# Substitutions in a minibinder against an SMI1/KNR4 family protein

The target is an SMI1/KNR4 family protein from Paenibacillus, or possibly one domain of it: MIGTDTTQDMVLELQDEMSQYQYQFGVRRNDFLVEAMSYGMSEEEARAYAIQRIGPVVPVTCIPTLALGKVRPLSPMLAARYQYAGDWKDIHEHLLLPDEVLRIAGTQHFRSWISDMRNYWVESAPYRFGDDRLSLLSVASEKEGHFSMLVWREPGEEPEVWTYASQHEYRFSHLLHWFKWLNGRSEE

The starting design is a 68-residue minibinder: GVEKRARPGAKEGPLAGYERAFLAELSELERQEADLIAAGAPEAAVKVKEAMIRFLVDTWNNFARRYQ

Computed backbone of the complex, before any changes:
Amino acid sequence: MIGTDTTQDMVLELQDEMSQYQYQFGVRRNDFLVEAMSYGMSEEEARAYAIQRIGPVVPVTCIPTLALGKVRPLSPMLAARYQYAGDWKDIHEHLLLPDEVLRIAGTQHFRSWISDMRNYWVESAPYRFGDDRLSLLSVASEKEGHFSMLVWREPGEEPEVWTYASQHEYRFSHLLHWFKWLNGRSEE
Amino acid sequence: GVEKRARPGAKEGPLAGYERAFLAELSELERQEADLIAAGAPEAAVKVKEAMIRFLVDTWNNFARRYQ
């Protein structure tokens, strides 16, 4: 990357991918609401079964790491993520606010999951990197240990995303790459 | 493409945990329906659950592909 123009282009592309992800679930949610109301439910009742929630934007200035009291600054892509939406959850992914990162990182379940990977999964993110280089981006299933982690190989750069699901690891260069994967796009 | 790697000694395929989570959602919907029927809920609650199952099945196919 030679300058900020390339970074800005990637941020714009990320905003587009987030918009496409939101639209995908918005269309399906609307289909669900139409069907439920056709059976006589009020709109308020049908929304109680809503399968996507996009919370209001809240101020975010840094990302907590897994190391207590240690934070990382918002990279351009992470800033774009938190300017787009706050707490963002659908049936498949929960894109976390910093307070939820801290809550999950403090649970006994998550600490056991990290310890197991650190001790026994050679080359995994917990094995390779100290807690001050790790954070959480998203959770698909806390119970099943499906987490997408932020990984800072180098301080001050865009973090990578390493996703863990069903004893498999998927590595992404940055948040844009991860969102393209969420949208079913190939990296080409 | 996406750099993908199995844990050394993995005993399950890449979809197994996702499948368990999906089945747990279906079981929860069944419990909710039974509770609503026992509480005198109208036929609409059953139809809404059926719509939710269709949604879960549809989204399963869209998202499971990513992990393979």

All structures and binding effects here are evaluated by computer, and none is measured.

The binder's N-terminal strand pairs with a target strand, its E3 and R5 making backbone hydrogen bonds to target R171 and E169. The following loop runs past target W121, Q167 and H168, and the first helix meets target H92, E144 and H146. The second helix stretches from target Y39 and F32 to target W181. This design is the first parent sequence, and a candidate replaces the parent only by improving on it.

Candidate 1 is K4N+A44S. In the binder's strand, K4 rests against target Y170, while A44 in the second helix touches target Y39. The predicted effect is highly unfavorable for binding. The pair yields no reliable bound structure, so the loss cannot be traced to either contact.

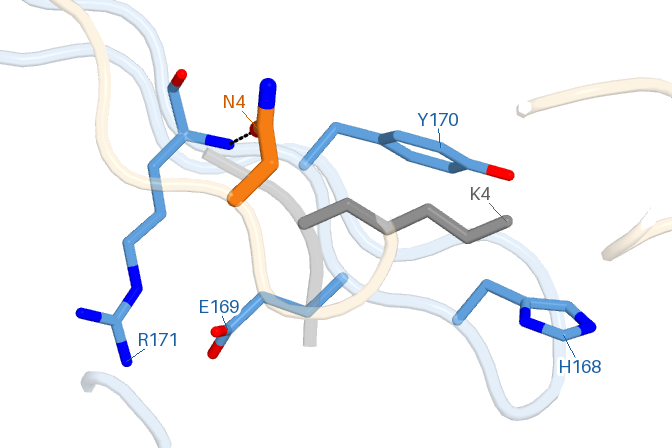
K4N beside target H168, Y170 and R171, with the old side chain gray, the new one orange and target residues blue. These views use one predicted model apiece and draw its polar contacts as dashes; the text follows the consensus of the predictions, so the two can differ.

Candidate 2 is A51E, where the second helix lies against target F32 and E35. The sequence containing it is predicted to bind more tightly and becomes the parent. Glutamate keeps both contacts, despite bringing a negative charge near target E35. Elsewhere, binder Y18 gains target S141, while some contacts with target S166 and Q167 disappear. A longer side chain may cover the target helix better, but the contacts do not clearly explain the gain.

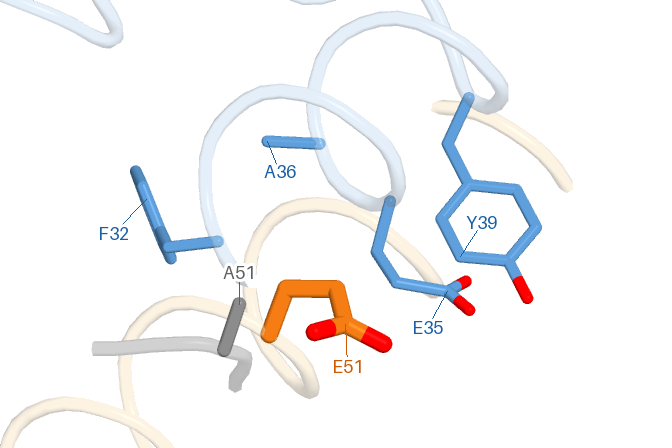
A51E with target F32, E35, A36 and Y39.

Candidate 3 is R7K+A10I, both in the binder's loop. R7 forms a salt bridge with target D116, lies against target W121 and hydrogen-bonds to target Q167, while A10 only grazes target Q167 and H168. Swapping in this pair is expected to leave a far weaker binder. Its placement becomes uncertain. Lysine keeps the charge but may miss arginine's reach and hydrogen bonding, though the bulkier isoleucine could also be responsible.

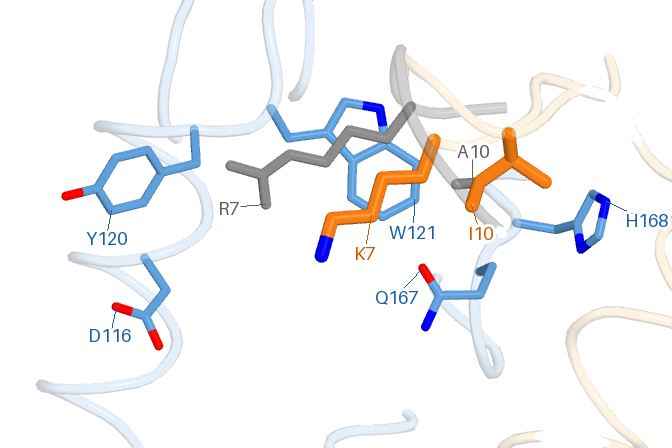
R7K+A10I with target D116, W121, Q167 and H168.

Candidate 4 is R66Y, near the end of the second helix. The arginine pairs with target E93 and both touches and hydrogen-bonds to target W181 and L182. In the prediction, this variant binds much less avidly than the parent sequence. Tyrosine lies against target N183 and G184 instead, and binder Y67 loses target A165. Giving up the salt bridge and hydrogen bonds probably loosens this end of the helix.

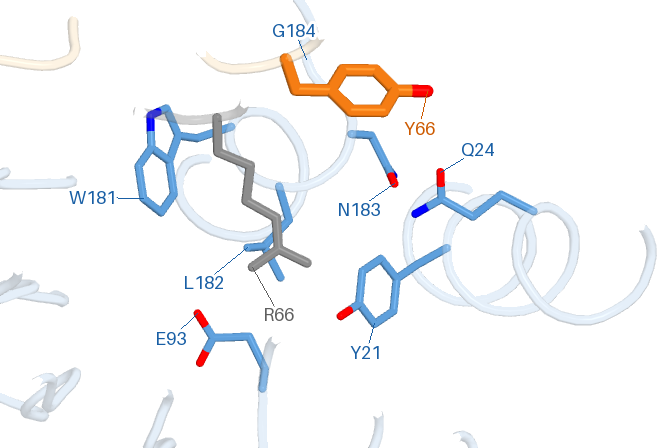
R66Y with target E93, W181, L182, N183 and G184.

Candidate 5 is P14I+E51R. Loop residue P14 sits against target H168 and Y170, and E51 against target F32 and E35. The variant's computed binding falls far short of the parent's. No dependable complex emerges. Arginine ought to suit the acidic target E35, but any such benefit cannot be separated from the effect of removing proline.

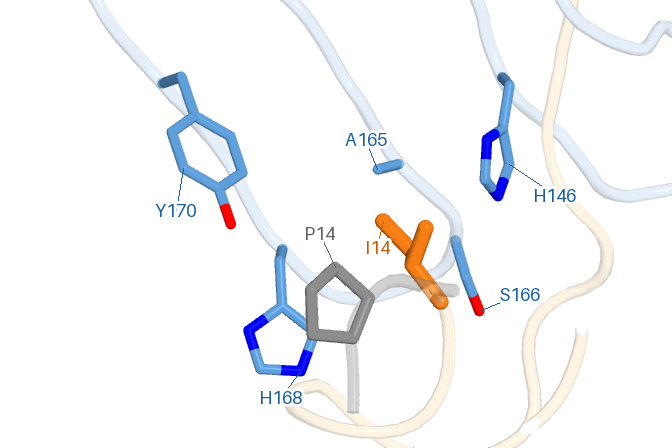
P14I laid onto the parent's pose, near target H146, H168 and Y170.

Candidate 6 is P14M alone, replacing the same proline against target H168 and Y170. The predicted effect is that binding gets much weaker. Again the binder has no settled position. Since neither hydrophobic replacement has worked, proline's compact ring and its restraint on the loop probably matter more than greasiness.

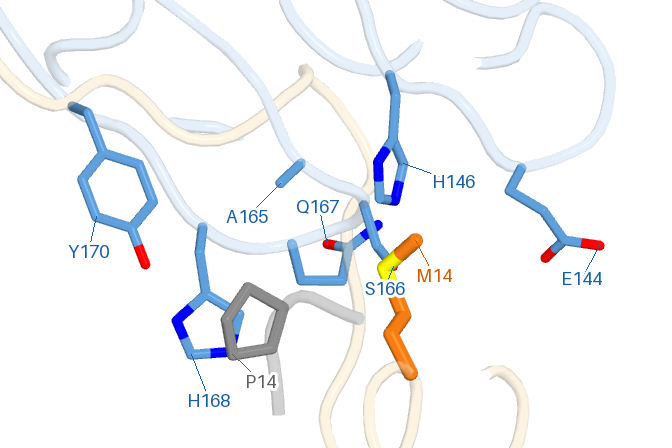
P14M laid onto the parent's pose, near target A165, H168 and Y170.

Candidate 7 is G13S+Y67W. G13 in the loop brushes target H168, while Y67 in the second helix nestles among target A165, Y170 and W181. The modelled effect on binding is strongly unfavorable. There is no trustworthy structure to inspect. Tryptophan may be too large for the tyrosine's site, but this pair alone cannot show that.

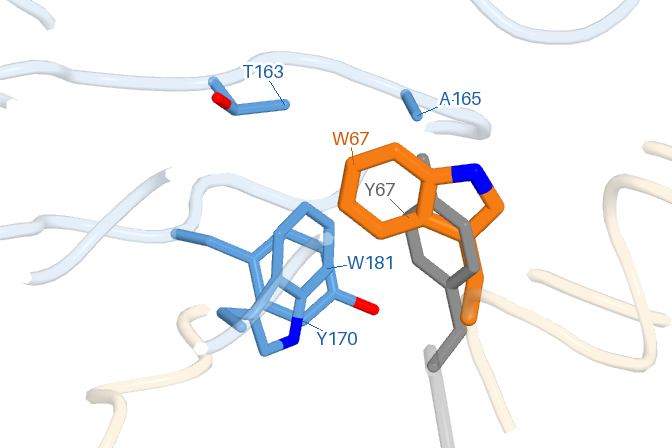
Y67W with target T163, A165, Y170 and W181.

Candidate 8 is E3L+R54H. Strand residue E3 holds target R171 through both a backbone hydrogen bond and a salt bridge, whereas R54 in the second helix has no consistent partner in this parent. The resulting sequence is predicted to bind far more loosely. Its contacts cannot be assigned. Leucine cannot form the salt bridge, a plausible cause, although R54H may contribute.

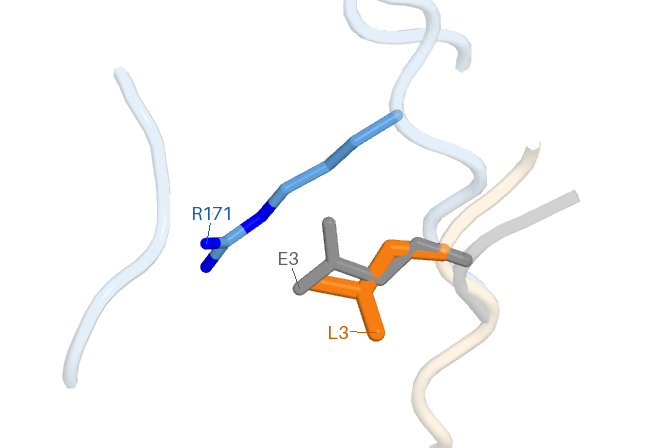
E3L beside target R171.

Candidate 9 is F63Y, at a second-helix position touching target H92 and A140. Swapping in tyrosine is expected to give a weaker binder. The ring keeps target H92 but loses target A140, and new first-helix contacts with target S166 and E144 do not compensate. The site may fit phenylalanine too closely to accept an added hydroxyl.

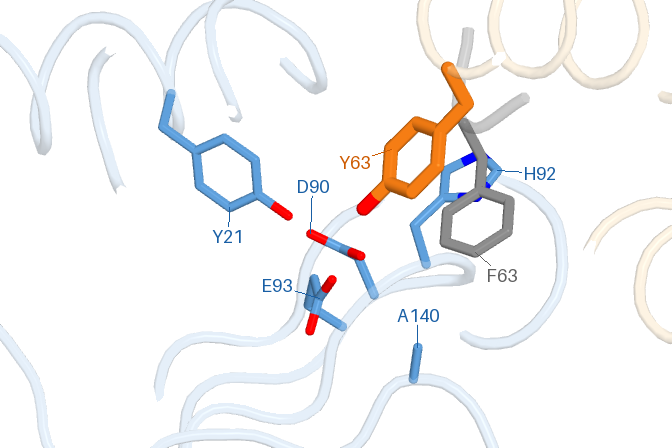
F63Y with target Y21, H92, E93 and A140.

Candidate 10 is R5P. This strand residue pairs its backbone with target E169, and its charge lies near that of target R171. The proline variant is computed to bind much less avidly than the parent sequence. No convincing bound arrangement remains. Proline lacks an amide hydrogen and distorts strands, which probably outweighs any relief from charge repulsion.

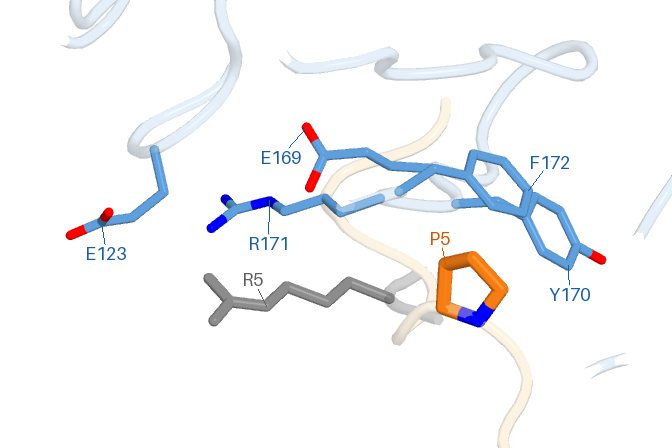
R5P laid onto the parent's pose, near target E169, Y170 and R171.

Candidate 11 is A6H+F63T. A6 ends the binder's strand against target H168, and F63 contacts target H92 and A140. In predicted binding, the variant greatly underperforms the parent. Its position on the target is unresolved. Histidine could crowd the strand, threonine could leave the aromatic site underfilled, or both.

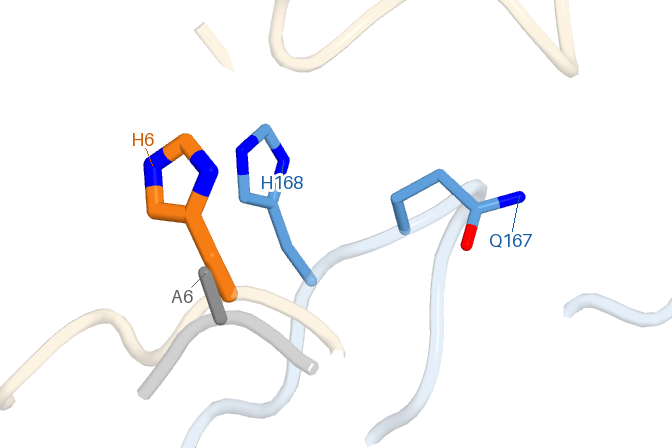
A6H beside target Q167 and H168.

Candidate 12 is Y18E+T59S. Y18 in the first helix hydrogen-bonds to target H92 and touches target S141 and H146, while T59 in the second only skims target R28, I91 and H92. The expected effect is much stronger binding, and both substitutions join A51E in the parent sequence. E18 now hydrogen-bonds to target H146 and lies against target E144 despite their like charges, and S59 meets target I91. Binder E51, F55 and N62 also gain target A36, F25 and R28, respectively. The new hydrogen bond and a better-seated second helix may explain the gain, though this pair does not isolate either substitution.

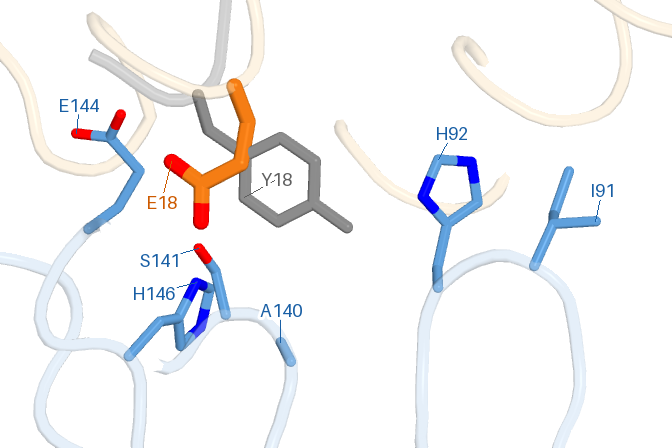
Y18E with target H92, S141, E144 and H146.

Candidate 13 is P8I, at a loop proline in only faint contact with target W121. The computed effect is very unfavorable for binding. The binder can no longer be placed reliably. So slight a contact hardly explains the loss; proline more likely shapes the loop that presents binder R7.

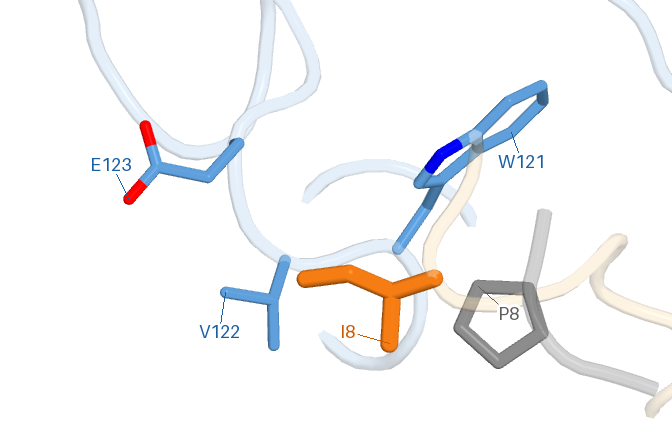
P8I with target W121, V122 and E123.

Candidate 14 is E12N+F63S. The backbone of loop residue E12 hydrogen-bonds to target H168, and F63 now touches target H92, A140 and H146. This sequence is predicted to hold the target far more loosely. It gives no credible complex. E12N may play a part, but every candidate replacing F63 has lost ground, suggesting that its plain aromatic ring matters.

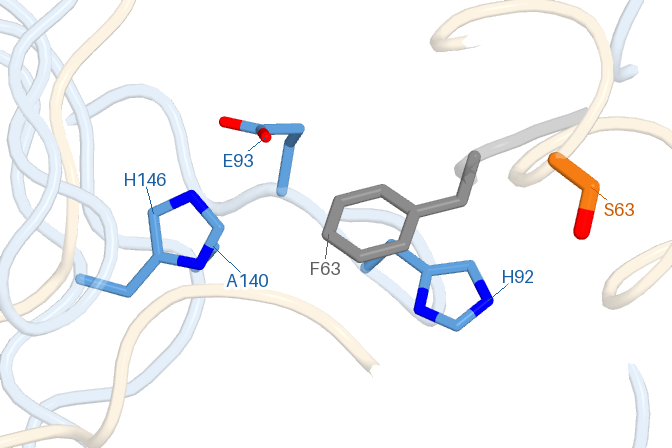
F63S laid onto the parent's pose, near target H92, A140 and H146.

Candidate 15 is A6S+G13S. In this parent, A6 makes only glancing contact with target W121, Q167 and H168, as G13 does with target H168. Swapping in both serines is expected to leave about as good a binder, so the parent stays. S6 gains a hydrogen bond to target H168 while binder R7 loses one to target Q167, perhaps an even trade. S13 remains peripheral, and its tolerance here points toward Y67W as the problem in candidate 7.

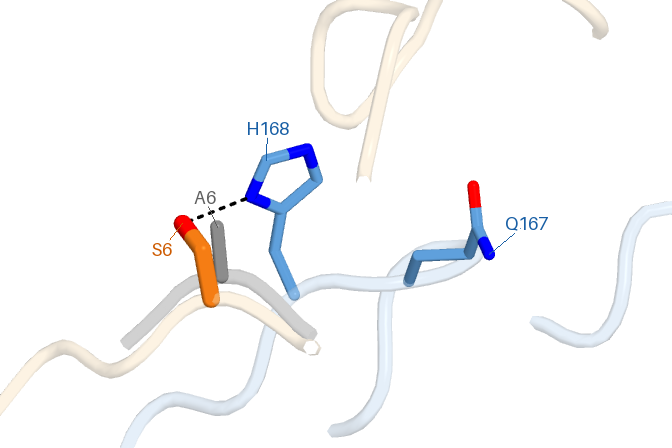
A6S beside target Q167 and H168.

Candidate 16 is F55P. Midway along the second helix, F55 is surrounded by target F25, R28, R29, F32, Y49 and A50. The variant is predicted to bind far less avidly than the parent sequence. Proline scarcely reaches target R28, and binder A44 and V48 lose their hold around target Y39 and M41, despite new hydrogen bonds farther along the helix. Emptying a hydrophobic pocket and disturbing the helix probably both contribute.

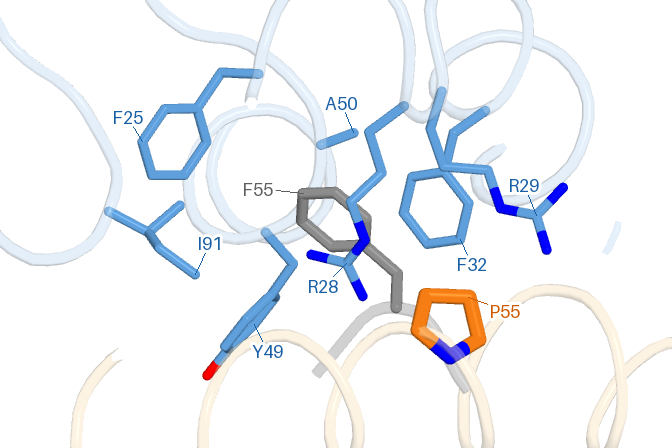
F55P with target F25, R28, F32 and Y49.

Candidate 17 is A6S+A16D. A6 lightly touches target W121, Q167 and H168, and A16 in the first helix has no lasting target contact. The variant's modelled binding is far poorer than the parent's. No clear binding geometry results. Because A6S was tolerated in candidate 15, A16D is the likelier cause, perhaps because aspartate destabilizes the helix or adds charge near an acidic surface.

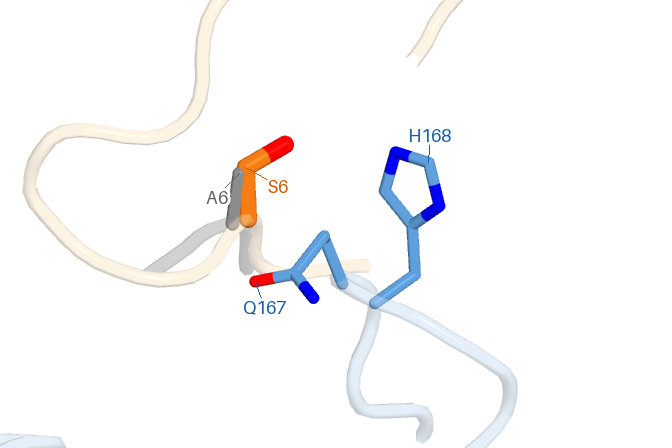
A6S with neighboring target residues Q167 and H168.

Candidate 18 is A44S+S59T, at second-helix positions touching target Y39 and I91, respectively. Predicted binding gets neither appreciably stronger nor weaker, and the parent is kept. Both contacts survive. Restoring threonine at little apparent cost suggests that Y18E drove the gain in candidate 12, while the tolerance of S44 casts suspicion on K4N in candidate 1.

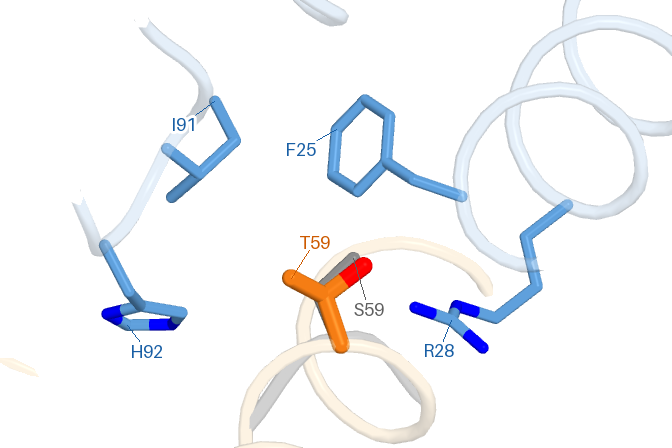
S59T with target F25, R28, I91 and H92.

The best design carries Y18E+A51E+T59S and has a confidently modelled interface, with predicted binding far better than at the start: GVEKRARPGAKEGPLAGEERAFLAELSELERQEADLIAAGAPEAAVKVKEEMIRFLVDSWNNFARRYQ

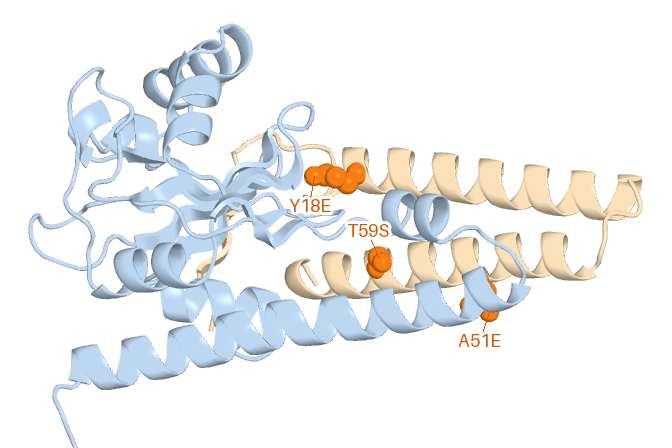
The final complex, with the target pale blue, the binder pale orange and the side chains changed by Y18E+A51E+T59S as orange spheres.

The predictions favor a binder that pairs a strand with target E169 to R171 and lays a helix across the target's aromatic patches. In the binder's strand and loop, they favor keeping an acidic E3 for target R171, a long K4 against target Y170, R7 for target D116 and Q167, and prolines at 8 and 14. The evidence for binder positions 3, 4 and 7 comes only from paired substitutions.

In the binder's helices, the preferred side chains are phenylalanine at 55 and 63, arginine at 66 for target E93, and probably tyrosine at 67. Glutamate suits position 18, where it hydrogen-bonds to target H146, and position 51 against target F32, even though both have acidic neighbors on the target. Binder positions 6, 13, 44 and 59 appear to accept small polar residues. The predictions argue against putting proline into the strand or second helix, replacing the loop prolines, altering the aromatic anchors and, probably, placing aspartate at 16.